Side-chain recognition between a minibinder and a DUF461 protein

The target is a DUF461 domain-containing protein from Actinomycetota, and the sequence used here may represent a single domain of it. The binder is an 86-residue minibinder.

Target sequence: MPLKNRNNHYLTPISGFFIAASLLLTGCANGADAPTRMIKQVTDGVEVDQGSIKVRNLTLVAQEDGSGVFIGTFINTGAQNDAIVSITANEIAAEINPTNPVLETNAPVTFAGDIANASGRVPGLNVEAGKRVPVTITFASQEVINADVLVVLKEGDYANVGN

Starting binder sequence: MEKEYRIDEELKLRIFLEDDVLVVHLTHRGVTHSFAFRVRNEDDLEAAIRVVERFFRRRNGRSRRNRRRLRRVLRLLREAYREYKQ

The predicted pose of the binder on its target:
């Protein structure tokens, strides 16, 4: 009962997580560049659902040449295939490989990392680590996702992203 | 289904299961590593587990603490999947 109790409604565990993130938002909504001085650090990438599309851990890694490289996972749980048509950051189009990755039902597309099967690079992003940038993702199904995505330094666990 | 586990003060595990998709988030010292797998059966689950295990061992030392961390992570993945399929 403890781990599978009535709070298996995913709203409660997600609400607990989002409440912690909301505490960061209610006090300092734009305080992404201040979190290192706070009691709780939240470095999870963007998590958003739109229709049957689920996006997890969406993050940008700043490159020395000023570009940004995406980390993130895209999942389509719908009955029909979808595809990524475009991704923009600060209204700059990302160079995506493969072009227009197909989101087959339940076949994840992962940008960067050990099991990556796609890549996305935003040339000329020129955004400092610690800042958030508006990202727009459009899909063949005509779904659209807008998110504010954190830019992180290419160091530590991110050191090989973009290589 | 979504589950979240605090393994210790430095390591958190989040597990997402929807349809035939398993997503695993390992957050270590504030950095999240995300894995997503199509998992249709126990064989697929075991293949996914081997990927997570290999990643964890590559990045972490072979201390007693890390062995306990890994064992718990893998157990929780199996338990969540089996719960989801019931």
């Amino acid at each position: 009962m403890p781990l599978k109790n009535r709070n298996n409604h995913y709203l409660t565990p997600i609400s607990g997580f989002f409440i912690a993130a909301s505490l960061l938002l209610t006090g300092c909504a734009n305080g992404a560049d201040a979190p290192t001085r706070m009691i709780k650090q939240v470095t999870d990438g963007v998590e958003v659902d739109q229709g049957s599309i689920k996006v997890r851990n969406l993050t940008l890694v700043a490159q020395e040449d000023g570009s940004g490289v995406f980390i993130g996972t895209f999942i389509n749980t719908g009955a029909q295939n979808d595809a990524i048509v475009s991704i923009t950051a600060n209204e700059i189009a990302a160079e995506i490989n493969p072009t227009n990755p197909v989101l087959e039902t339940n076949a994840p597309v992962t940008f960067a990392g050990d099991i990556a099967n796609a890549s996305g690079r935003v040339p000329g992003l020129n955004v400092e680590a610690g800042k958030r940038v508006p990202v727009t993702i459009t899909f063949a199904s005509q779904e659209v996702i807008n998110a504010d995505v954190l830019v992180v330094l290419k160091e530590g666990d991110y050191a090989n992203v973009g290589n | 289904m979504e589950k979240e586990y605090r393994i210790d003060e430095e390591l958190k595990l989040r597990i997402f299961l929807e349809d035939d998709v398993l997503v695993v988030h390992l957050t270590h010292r504030g950095v999240t590593h995300s894995f997503a797998f199509r998992v249709r059966n126990e064989d697929d689950l075991e293949a996914a587990i081997r990927v997570v295990e290999r990643f964890f061992r590559r990045r972490n030392g072979r201390s007693r603490r890390n062995r306990r961390r890994l064992r718990r992570v893998l157990r929780l993945l199996r338990e969540a999947y089996r719960e989801y399929k019931q």

The site is a group of strands bordered by loops. The target's strands present the charged E47, K54 and R56 along with N57 and I75, while its loops contribute N106, the nonpolar P108 and I115, and the acidic D44, D114 and D157. The starting binder meets this surface mainly with its own strands, and its T32 makes a backbone hydrogen bond with target N57. All structures and binding outcomes here are computed predictions, and none comes from an experiment.

The first variant carries E18F, in the binder's second strand, where the glutamate forms a salt bridge with target K54. Predicted affinity falls far below that of the starting design. No reliable binding pose emerges, so the contacts of the phenylalanine are unknown. The likely cost is the loss of a charged partner for the lysine.

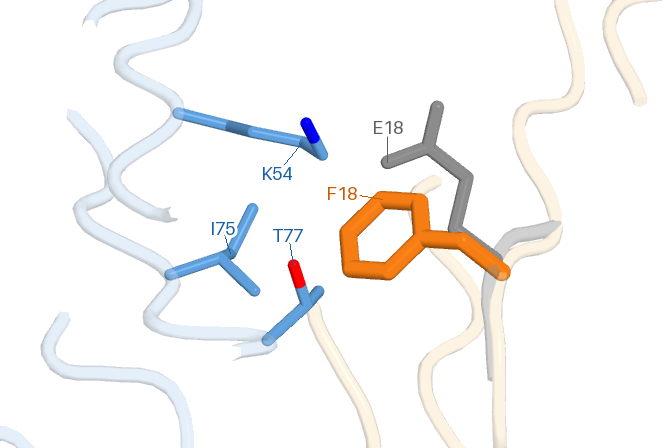
E18F overlaid on the earlier pose near target K54, I75 and T77, with the old side chain gray, the new one orange and target residues blue. The close-ups each come from a single predicted structure, whose polar contacts are dashed; a bond that most other predictions lack is treated as absent in the text.

S34V alters a serine in the binder's fourth strand that rests against target N57. The variant scores below the starting design, and its placement on the target is uncertain. A branched, nonpolar valine may fit less well than a small hydroxyl group beside the asparagine's amide.

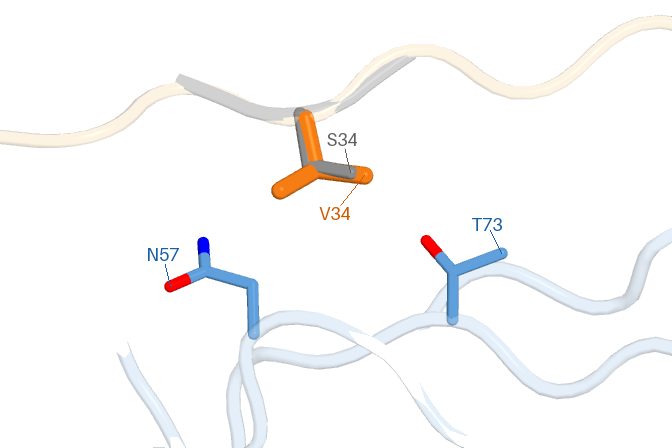
S34V superimposed on the earlier pose, with target N57 and T73.

In the binder's first strand, E2G removes a glutamate that lies close to the similarly charged target E47. The edit is predicted to destabilize the complex, and no dependable pose results. Relief of repulsion would ordinarily help, so the contacts do not explain this. Glycine's flexibility may weaken the strand.

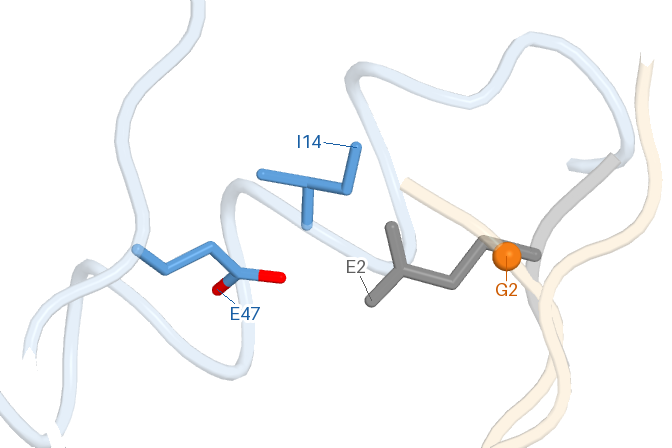
E2G placed on the earlier pose, with target I14 and E47.

F16L replaces an aromatic ring in the binder's second strand that lies against target E47. Predicted affinity is much lower than for the starting design, and the binding geometry is unresolved. Leucine perhaps gives up the ring's broad contact without offering anything to the charged residues nearby.

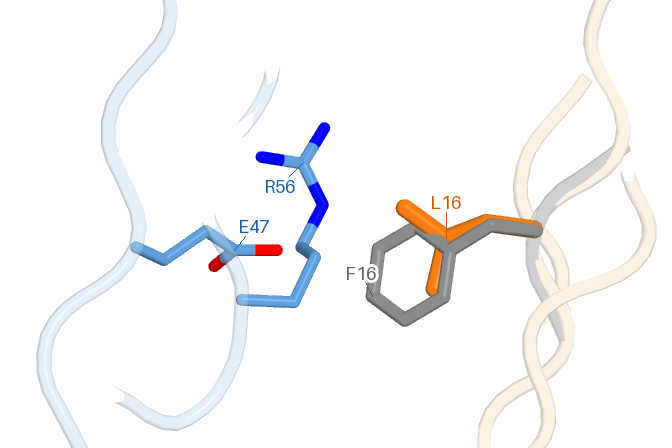
F16L overlaid on the earlier pose, beside target E47 and R56.

R14M changes an arginine on the same strand that forms salt bridges with target D44 and E47. This variant scores below the starting design and cannot be positioned with confidence. Methionine preserves much of the side chain's length, which suggests that the positive charge is what suits this acidic patch.

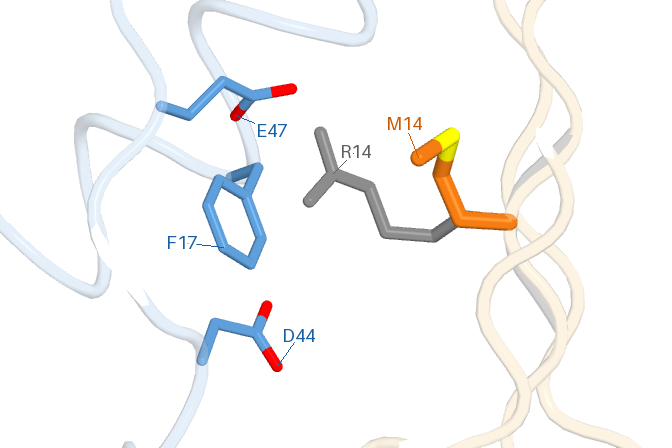
R14M set on the earlier pose, with target F17, D44 and E47.

Binder F37, in the fourth strand, only grazes target P108 and I115. The edit F37M is predicted to destabilize the complex severely, leaving no well-defined pose. Such light contact hardly accounts for so large a loss, and the ring may also support the binder's own fold.

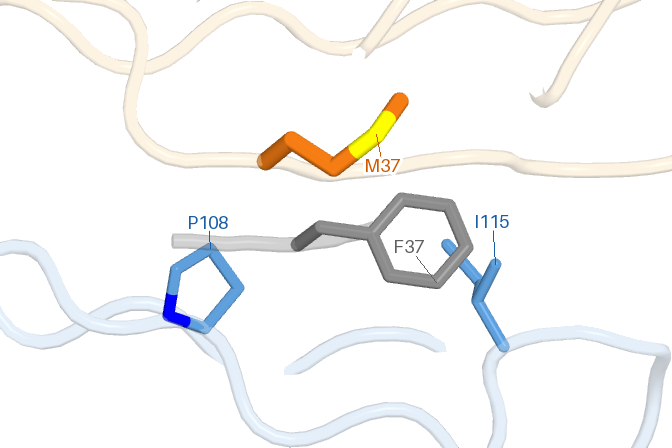
F37M in close-up, with target P108 and I115.

E18R reverses the charge of the binder glutamate that pairs with target K54. Predicted affinity falls steeply relative to the starting design, and the model settles on no clear arrangement. Arginine would be expected to repel the lysine, but neutral phenylalanine also fares badly here, so the lost salt bridge is the simplest common explanation.

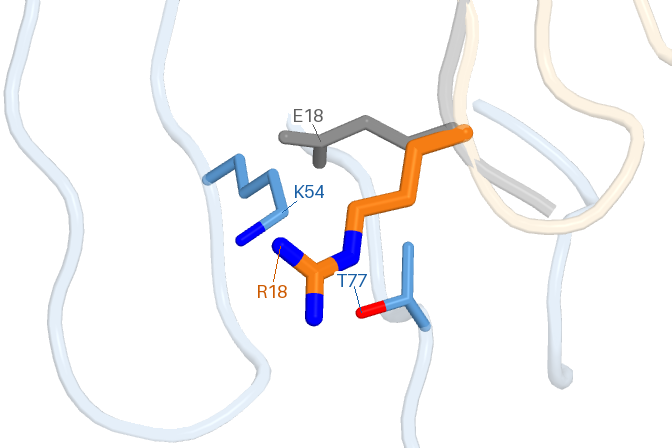
E18R superimposed on the earlier pose, near target K54 and T77.

F35V shrinks a residue of the binder's fourth strand that just brushes target I115. The variant scores far below the starting design and has no trustworthy pose. Valine generally suits strands, so the problem is more plausibly lost nonpolar bulk, either at the interface or within the binder.

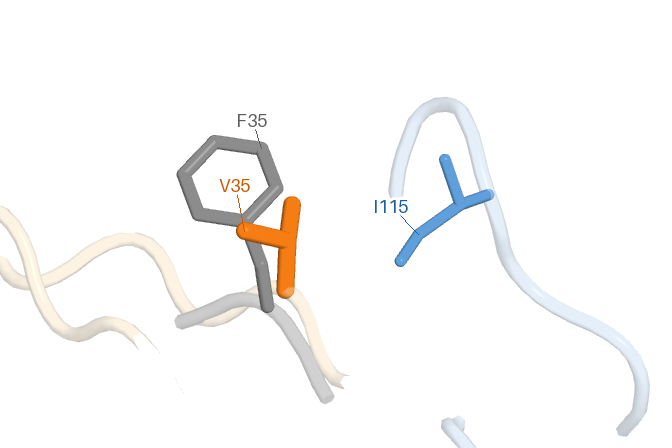
F35V in close-up, with target I115.

R6Y exchanges arginine for tyrosine in the binder's first strand, at a position with no persistent target contact. Predicted affinity rises sharply, and this variant becomes the best design so far. The tyrosine makes no lasting contact either, so the interface does not explain the gain. Tyrosine favors strand structure and may steady the binder's sheet. R6Y is carried forward.

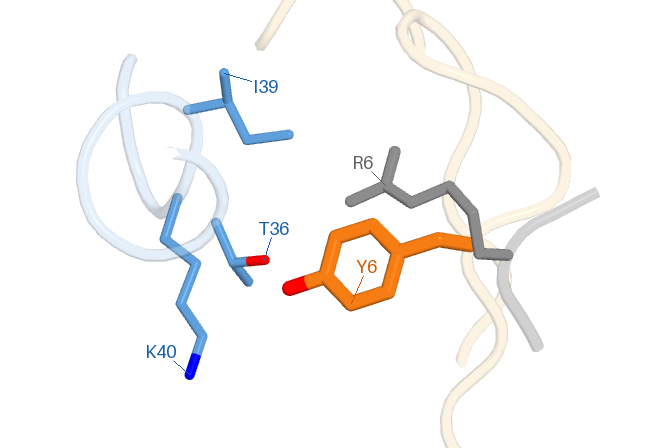
R6Y in close-up, with target T36, I39 and K40.

On this background, D20K reverses a charge in the loop between the binder's second and third strands, where the aspartate lies against target N106. The variant scores far below the best design so far, and its pose is uncertain. The loop may depend on a negative charge or on aspartate's ability to shape a tight turn.

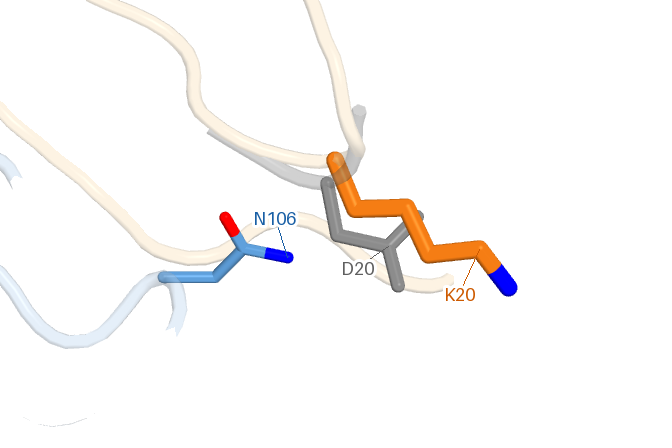
D20K overlaid on the earlier pose, beside target N106.

F35V is now tried in the presence of R6Y, where binder F35 sits more firmly against target I115. Predicted affinity is far lower than with R6Y alone, and no convincing pose is found. The same result in both backgrounds supports the inference that valine is too small for this position.

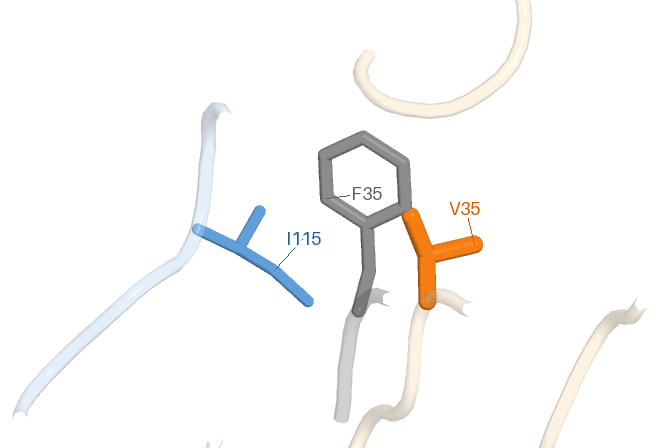
F35V in the design carrying R6Y, with target I115.

A36M lengthens a side chain in the binder's fourth strand that rests on target P108. The edit is predicted to destabilize the complex greatly, and the methionine's contacts cannot be assigned reliably. Alanine probably lets the strand approach the target closely, leaving little room for a longer group.

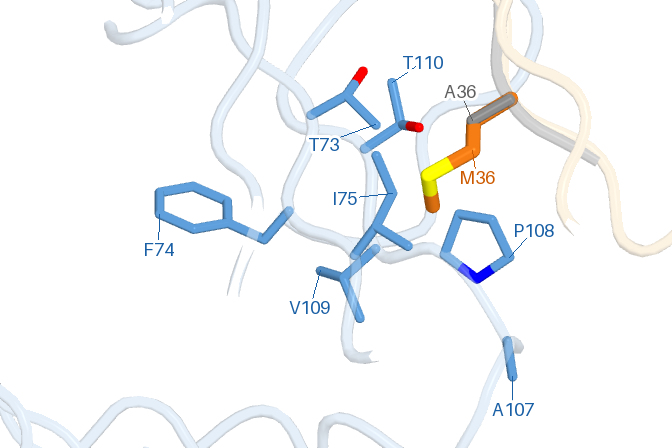
A36M placed on the earlier pose, among target T73, F74, I75, A107, P108, V109 and T110.

D20N turns the binder aspartate that touches target N106 into a neutral amide of nearly the same shape. Compared with the best design so far, predicted affinity falls a long way, and no clear pose remains. Both asparagine and lysine remove the carboxylate, which points to that group as the important feature, although contact with the uncharged target N106 does not show why.

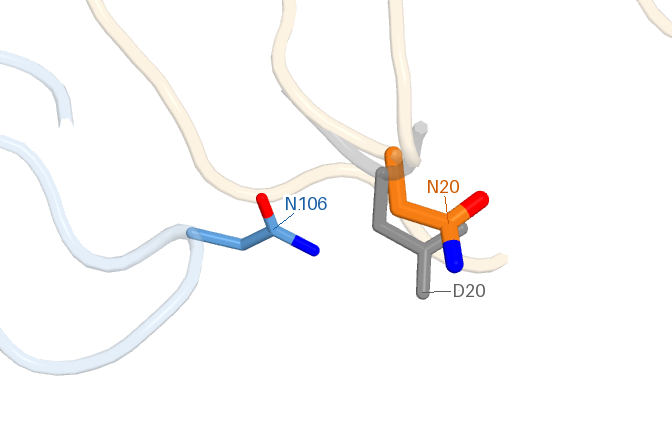
D20N set on the earlier pose, next to target N106.

F16E puts a glutamate in place of the binder ring that lies against target E47. The edit is predicted to stabilize the complex substantially, and R6Y/F16E becomes the best design so far. Binder E16 lies along target R56 and forms a salt bridge with it, which apparently outweighs the nearness of the negative target E47. Leucine cannot make this pairing, which would account for its different result, though it was tried without R6Y.

The pose also shifts. Binder A36 gains contact with target I75, and V51 in the binder's first helix meets target I115. Binder E2 is no longer near target E47, while binder R14 comes close to the like charge of target R56, and binder R38 loses its hydrogen bonds to the backbone of target T105 and N106. The gain may therefore reflect this wider rearrangement as well as the new salt bridge.

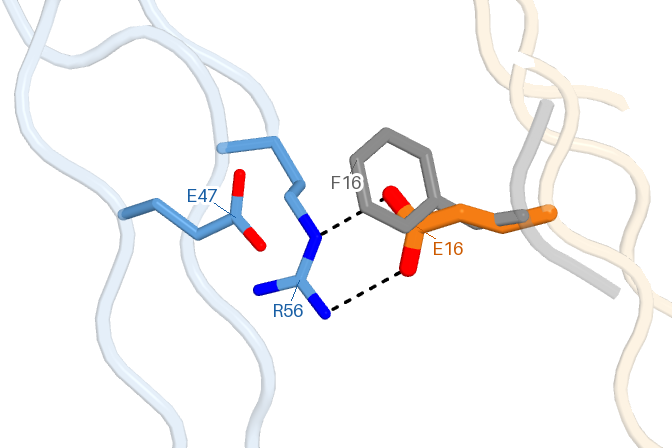
F16E in close-up, with target E47 and R56.

V31A trims a valine in the binder's fourth strand that nestles against target D157 and Y158. The variant scores far below R6Y/F16E. The alanine makes only glancing contact with those two residues, the binder shifts, and its D19 no longer rests against target N106. The valine's methyl groups probably help seat this end of the strand, with effects that reach across the interface.

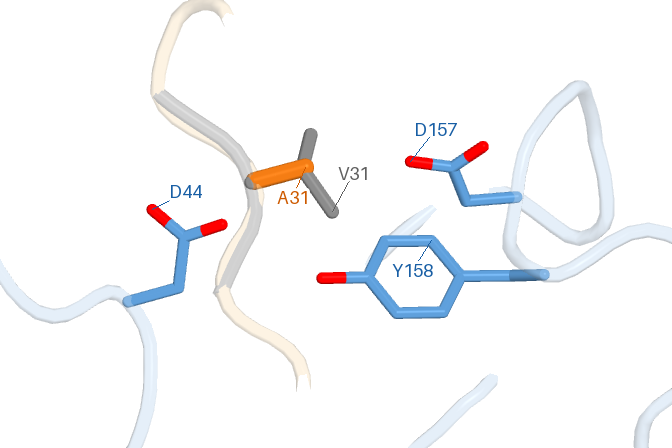
V31A with the earlier binder superimposed on the new pose, near target D44, D157 and Y158.

The best design overall is R6Y/F16E. Its predicted affinity is far higher than that of the starting design, and its interface is modelled with confidence.

Final binder sequence: MEKEYYIDEELKLRIELEDDVLVVHLTHRGVTHSFAFRVRNEDDLEAAIRVVERFFRRRNGRSRRNRRRLRRVLRLLREAYREYKQ

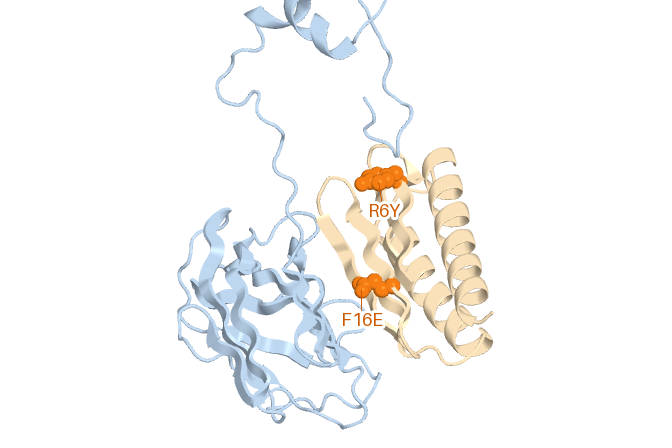
The whole final complex, with the target pale blue, the binder pale orange and the side chains changed by R6Y/F16E as orange spheres.

Against this target, the predictions favor a binder whose second strand answers the target's charges in order: arginine at position 14 for target E47, glutamate at 16 for target R56, and glutamate at 18 for target K54. Along the binder's fourth strand, they favor a close match of size. Valine at 31 reaches target D157 and Y158, a small serine at 34 lies on target N57, alanine at 36 fits against target I75 and P108, and phenylalanines at 35 and 37 cover target I115. Tyrosine at binder position 6 and aspartate at 20 are also preferred, for reasons the contacts leave open. The hydrogen bonds from binder D19 and T32 to target N106 and N57, and the salt bridge from binder R58 to target D114, persist in the final model but are untested by any edit.

The predictions disfavor removing the binder's charges at 14, 18 or 20, placing leucine at 16 or glycine at 2, adding nonpolar bulk at 34 or 36, shortening the valine at 31, and giving up the aromatic rings at 35 or 37.